# Fitting a nanobody to a bacterial DUF6883 protein

How can a binder cover a surface where acidic side chains sit among small and greasy ones? Nonpolar patches favor close packing, but burying the carboxylates beside them is costly unless they find hydrogen-bond donors or positive charges. This is the problem posed by a helix and nearby loops on our target, a bacterial DUF6883 domain-containing protein.

Target sequence: MILPRSAEAVIDLTKLCDYCLNSEHPRGKHKARVFESSIGMTADHAEELSALILDGIRLGECYAGVEDMYGIRYFVDFTLHFREAAAEIRTAWIVRKSEGFPRLTTCYLK

Starting nanobody (VHH): DVQLQASGGGSVQAGGSLRLSCVASQNIFSKYASGWYRQVPGSQRERVALIGRKSINYAGSVEGRFTISRDNAKNSIYLQMNNLKPEDSAVYYCRAVGEREYWGQGTQVTVSS

A model of the two together, with the target as the first chain:
Amino acid sequence: MILPRSAEAVIDLTKLCDYCLNSEHPRGKHKARVFESSIGMTADHAEELSALILDGIRLGECYAGVEDMYGIRYFVDFTLHFREAAAEIRTAWIVRKSEGFPRLTTCYLK
Amino acid sequence: DVQLQASGGGSVQAGGSLRLSCVASQNIFSKYASGWYRQVPGSQRERVALIGRKSINYAGSVEGRFTISRDNAKNSIYLQMNNLKPEDSAVYYCRAVGEREYWGQGTQVTVSS
Repeated sequence: MILPRSAEAVIDLTKLCDYCLNSEHPRGKHKARVFESSIGMTADHAEELSALILDGIRLGECYAGVEDMYGIRYFVDFTLHFREAAAEIRTAWIVRKSEGFPRLTTCYLK
Repeated sequence: DVQLQASGGGSVQAGGSLRLSCVASQNIFSKYASGWYRQVPGSQRERVALIGRKSINYAGSVEGRFTISRDNAKNSIYLQMNNLKPEDSAVYYCRAVGEREYWGQGTQVTVSS
């Protein structure tokens, strides 16, 4: 399936640069270090990662996750190409009932 | 709201060059990831080039032939397209990505053999 309303997806850039790509983050550091070691991507590339994620979710395989009081969660996996490297990325999303569009919660290389 | 205007398309023989321009209604290119995409009728838009604060990424099919650049004083990005091939024929769109994405209207590039 395709992520519902993927063309309206929202990515908070600070989620990428301060968490997903932040090798010093207490909870995210291991994921961030994999981005650097696998494809050379760091927090300096957060804007580029945002654009690449928005491209990838338009065609990527979407998996519905758990529904809770906040909304429905989804994963979208796709091949992320950066410079001369490629890796499989998992992106995690929430579609809140009050919002209706996908909002990125996290991402990491598989 | 942010508006993007792309221009500079046209017809050219294979091997020729074109330079596309995209101007924004606001000063956004200093902080937003930006780029050029292209679309042939019946296909999805494909990424051609992206420019961020510290990096540039090209599609493999255009690397070495196309150059993206940015001029923050003019609120503009550019795509210099050299050694053009017939498969480069498409409508070219500029894009800027903050929390959401913004698209310019397209400019047609036609490359004849």

All structures and outcomes here are computed by a structure prediction model, so real binding may differ. Numbering runs sequentially along each chain rather than following an antibody scheme. Every mutation is made in the nanobody, on the best design so far, called the reference.

At the start, the nanobody's CDR2 loop faces target D44, E47 and E48, its framework residues Y37 and R47 meet target D55, and CDR3 reaches across to target V10 and I11.

## R100N

R100 in CDR3 only grazes target V10. What happens if it becomes a shorter, neutral asparagine?

Result: The mutation is expected to hurt badly, and the model finds no reliable pose. So slight a contact does not explain this, though arginine may support the loop or supply useful charge.

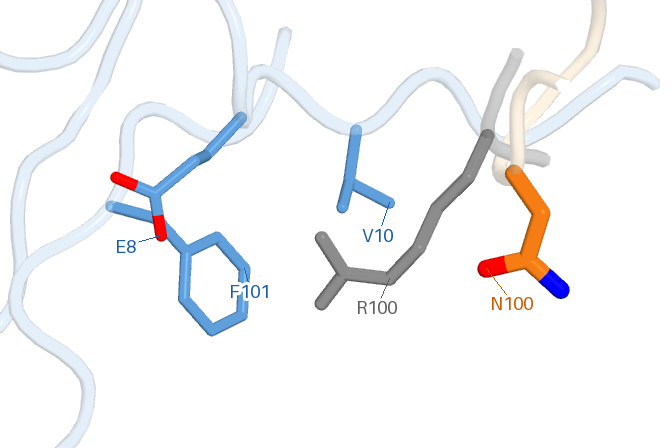
R100N laid onto the reference pose near target E8, V10 and F101, with the old side chain gray, the new one orange and target residues blue, as in all close-ups. In every panel, a dashed line is a polar contact in that particular model; the text counts only contacts that most of the models share.

## R95K

R95 in CDR3 forms a salt bridge with target D55 and a hydrogen bond to the backbone of target A51. How does lysine compare?

Result: Lysine is expected to help, and this design becomes the reference. The salt bridge stays, the backbone bond goes, and nanobody N57 gains a hydrogen bond to the backbone of target R83. The slimmer cation may let the nanobody settle more comfortably.

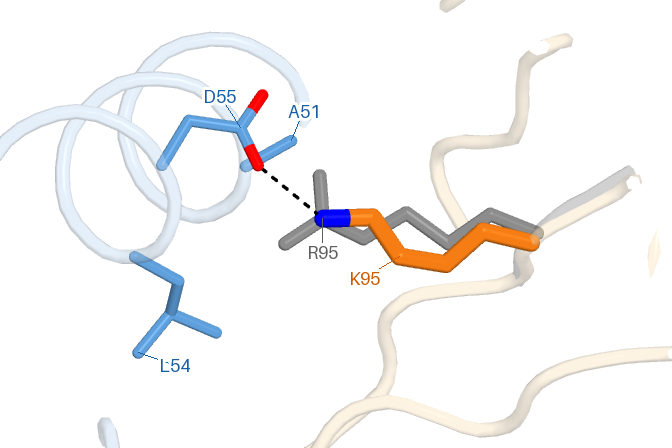
R95K beside target A51, L54 and D55.

## A33H

A33 in CDR1 rests against target E47. What does histidine do here?

Result: It is expected to hurt severely, leaving the complex without a dependable pose. The ring probably needs more room than this spot offers.

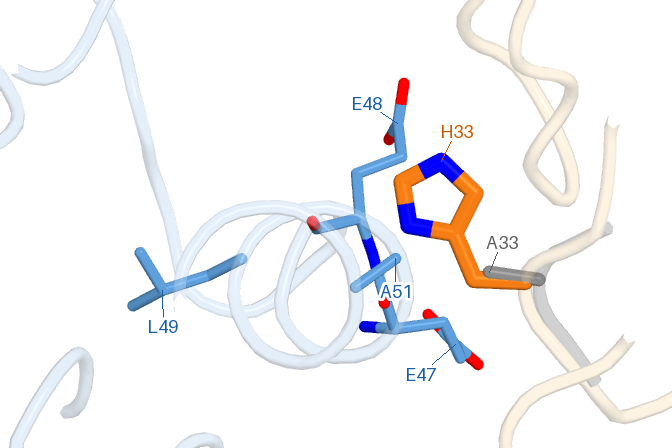
A33H laid onto the reference pose near target E47, E48, L49 and A51.

## E101Q

E101 in CDR3 pairs with target R58 but lies near the like charge of target D55. What follows from neutralizing it?

Result: Little change is expected, so the reference stands. Glutamine packs against target L54 and hydrogen-bonds to the backbone of target A7. These contacts and the relief from repulsion may offset the lost salt bridge.

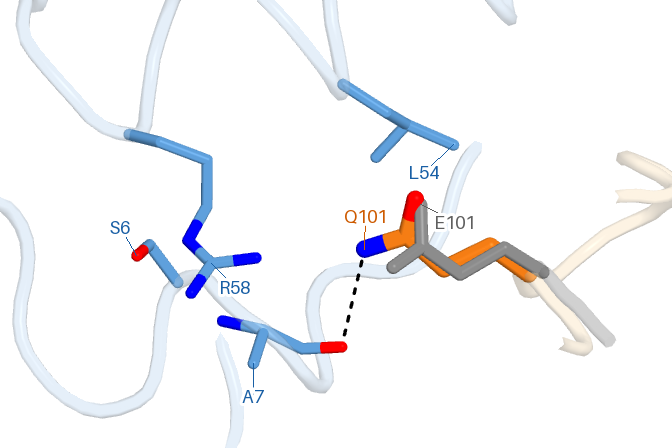
E101Q among target S6, A7, L54 and R58.

## S55N

S55 in CDR2 hydrogen-bonds to target E48. How does the larger asparagine fare?

Result: This swap is expected to hurt. It keeps the bond and adds packing on target H45, but nanobody N57 loses its bond to target R83. The added bulk may shift the loop.

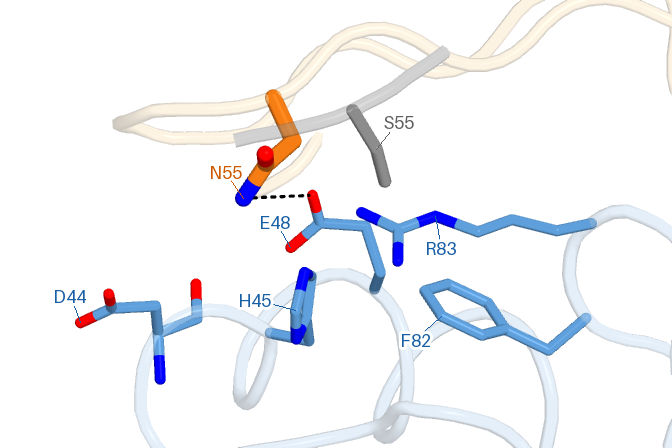
S55N near target D44, H45, E48, F82 and R83.

## S55H

What if that serine, bonded to target E48, becomes histidine instead?

Result: Histidine is expected to hurt a great deal. It packs on target H45 and E48, but its hydrogen bond goes to H45 instead of E48, and nanobody N57 again loses target R83. In this setting, the ring seems to disturb more than it adds.

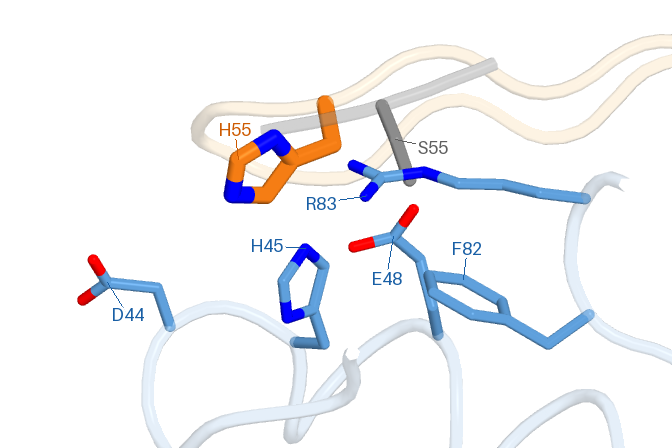
S55H near target D44, H45, E48, F82 and R83.

## L50N

L50 in CDR2 lies against target E48, A51 and L52. What is the effect of a polar side chain of similar size?

Result: Asparagine is expected to hurt greatly, and no convincing pose emerges. An amide is probably a poor cover for this largely nonpolar patch.

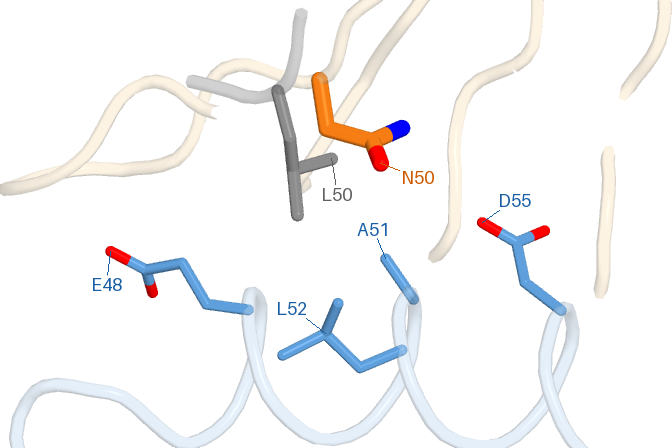
L50N beside target E48, A51, L52 and D55.

## G52T

G52 in CDR2 makes only glancing contact with target E48. What does adding a threonine side chain do?

Result: The addition is expected to help, and the reference now carries K95 and T52. Threonine packs on target E47 and E48, and the backbone of nanobody R53 gains a hydrogen bond to E47. Filling this space apparently outweighs two lost contacts: nanobody L50 with target L52, and nanobody N57 with target R83.

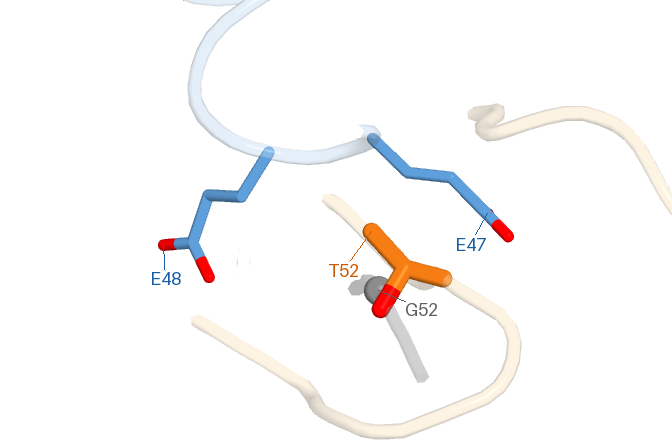
G52T against target E47 and E48.

## E99V

E99 in CDR3 packs on target V10 and I11, shares a backbone-to-backbone hydrogen bond with I11, and sits near the negative target D12. How does valine fare?

Result: Although it removes a like charge, valine is expected to hurt sharply, with no trustworthy pose. Its short, branched side chain may upset the packing or backbone pairing.

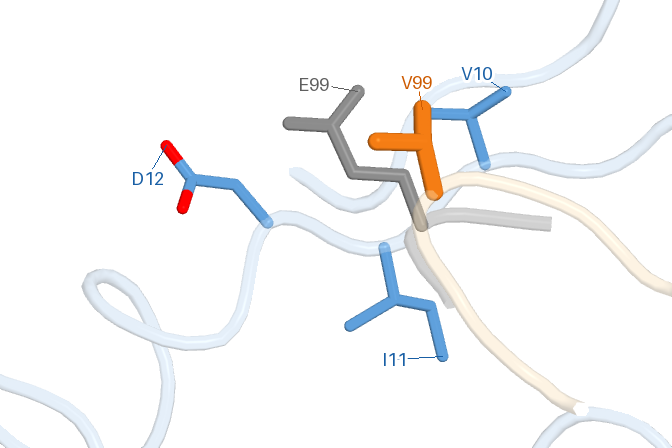
E99V beside target V10, I11 and D12.

## L50M

L50 now touches target E48 and A51. What changes with methionine, which is also nonpolar?

Result: The change is expected to hurt considerably. Methionine retains the contact with E48 but loses A51, suggesting that leucine's branched shape matters as well as its greasiness.

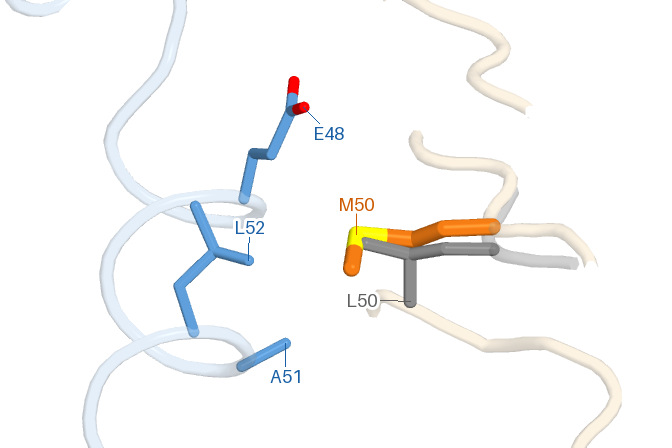
L50M near target E48, A51 and L52.

## S55H with T52 present

S55 still hydrogen-bonds to target E48. What does histidine do in the current reference?

Result: Here it is expected to help, and H55 joins K95 and T52 in the reference. It packs on target D44, H45 and E48 while keeping the bond to E48. Nanobody T52 gains a hydrogen bond to E48 as nanobody N57 loses its own, and the backbone of nanobody A33 bonds to target E47.

Only G52T separates this design from the earlier histidine variant. Threonine may seat the loop so that the ring fits, and the bond to target R83 is no longer there to lose.

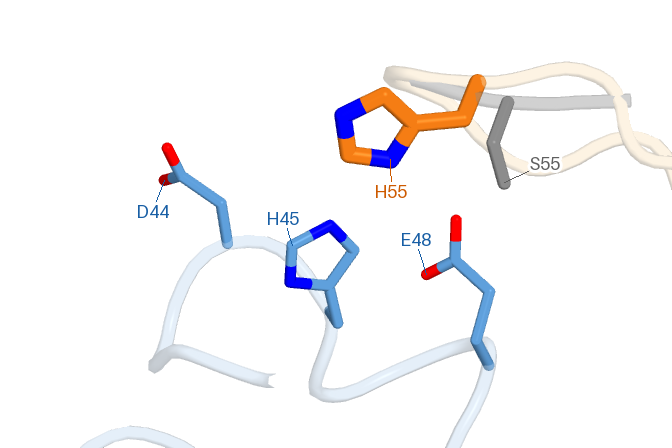
S55H in the T52 background, against target D44, H45 and E48.

## E101D

E101 still bridges to target R58 and lies near target D55. What if the acid is one carbon shorter?

Result: Shortening it is expected to hurt heavily. Aspartate packs on target L54 but loses the salt bridge while staying near D55. It likely pays for the repulsion without the compensating attraction.

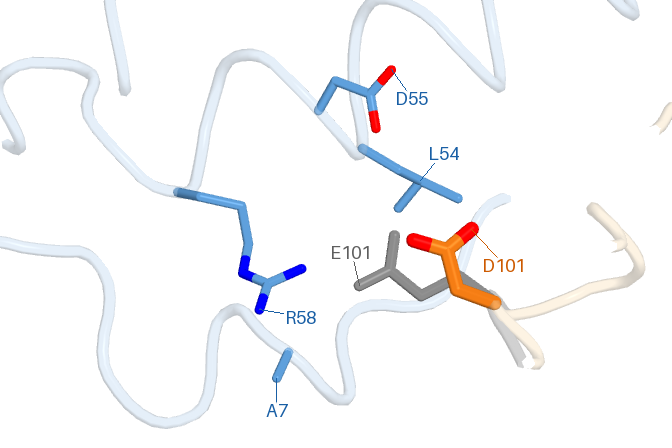
E101D among target A7, L54, D55 and R58.

## E101Q with T52 and H55 present

With CDR2 altered, what comes of replacing the same glutamate, between target D55 and R58, with glutamine?

Result: Again it is expected to make little difference, and E101 stays. Glutamine contacts target L54 and the backbone of target A7 as before. Losing the salt bridge seems tolerable when the repulsion goes too.

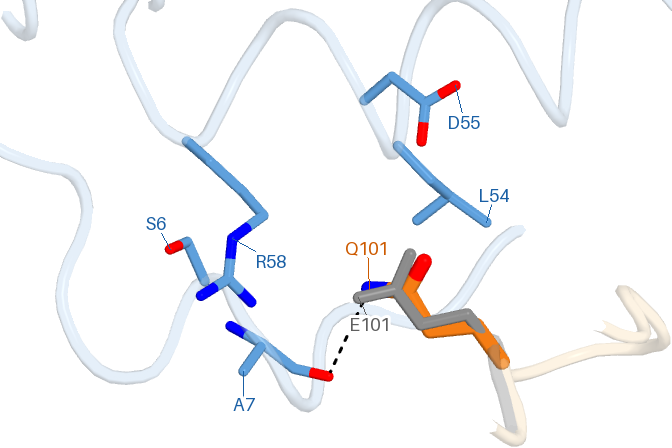
E101Q in the updated reference, near target S6, A7, L54, D55 and R58.

## N57M

N57 in CDR2 now just brushes target E48. How does methionine perform here?

Result: It is expected to hurt badly, and the model cannot place the nanobody with confidence. The contacts offer no clear explanation, though asparagine may help shape the loop.

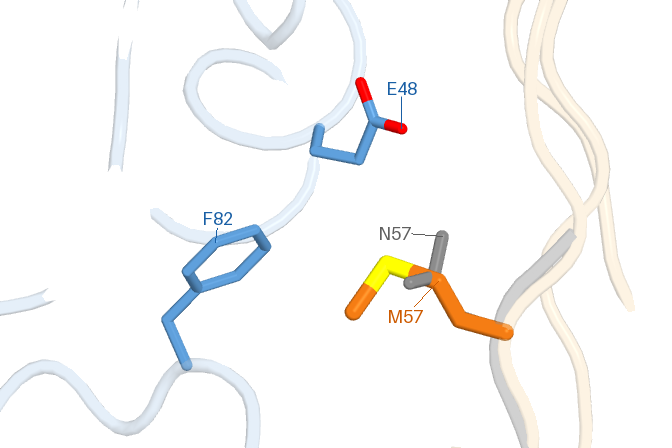
N57M laid onto the reference pose near target E48 and F82.

## L50W

What happens when tryptophan replaces L50, which packs on target E48 and A51?

Result: Tryptophan is expected to hurt severely, and no reliable pose remains. Its double ring is probably too large for a space that suits leucine.

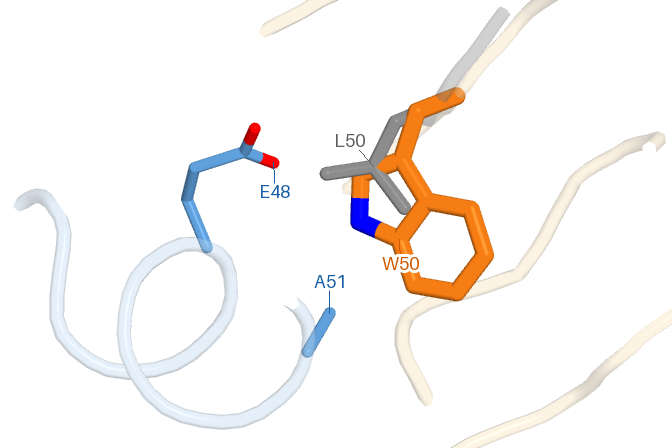
L50W beside target E48 and A51.

## H55Y

H55 packs on target D44, H45 and E48 and hydrogen-bonds to E48. How does another aromatic residue, tyrosine, compare?

Result: The exchange is expected to hurt greatly, leaving the pose uncertain. Tyrosine is longer and may be unable to bond to E48 without crowding its neighbors.

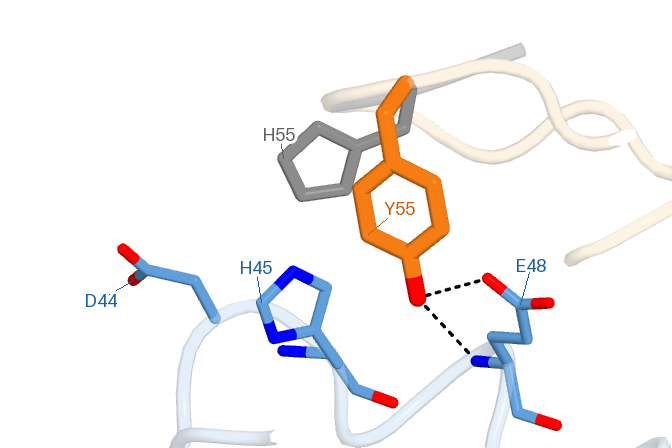
H55Y near target D44, H45 and E48.

## R53N

R53 in CDR2 engages target E47 through packing, a salt bridge and a hydrogen bond from its own backbone. What does asparagine do?

Result: It is expected to hurt. The packing and backbone bond survive, but a neutral hydrogen bond replaces the salt bridge, and nanobody A33 trades its backbone bond to E47 for packing. This glutamate appears to prefer a charged partner.

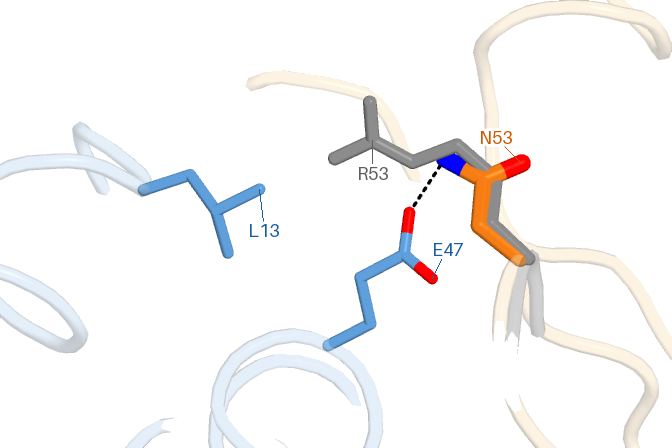
R53N near target L13 and E47.

## What this target wants

The best design carries R95K, G52T and S55H. It is predicted to be far better than the start, with a confidently modelled interface.

Final nanobody: DVQLQASGGGSVQAGGSLRLSCVASQNIFSKYASGWYRQVPGSQRERVALITRKHINYAGSVEGRFTISRDNAKNSIYLQMNNLKPEDSAVYYCKAVGEREYWGQGTQVTVSS

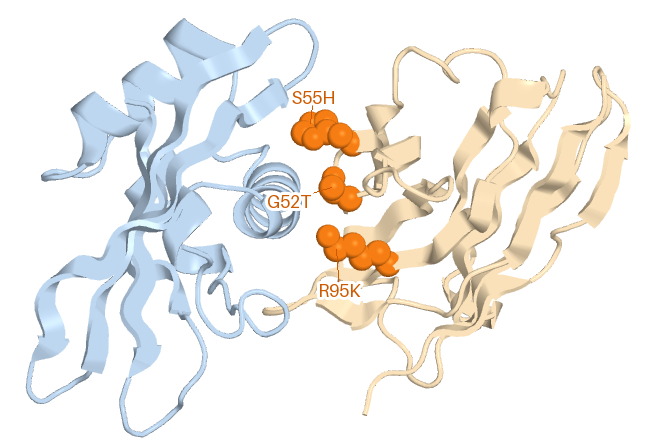
The final complex, with the target pale blue, the nanobody pale orange and the mutated side chains shown as orange spheres.

The predictions favor positive charges opposite the target's acids: nanobody R53 at target E47, and K95 at target D55. Nanobody K54 pairs with target D44, and Y37 and R47 also meet target D55, though these positions are untested.

Around target E47 and E48, they favor a snug polar fit, with threonine at nanobody position 52 and histidine at 55, the latter only once the threonine is present. Leucine at 50 covers target A51. In CDR3, E99 pairs with the backbone of target I11, while position 101 accepts glutamate or glutamine.

In the nanobody, the predictions argue against bulky rings at 33 and 50, asparagine or methionine at 50, asparagine at 53, tyrosine at 55, valine at 99, and an acid at 101 too short to reach target R58. They also favor keeping N57 and R100, however little these touch the target.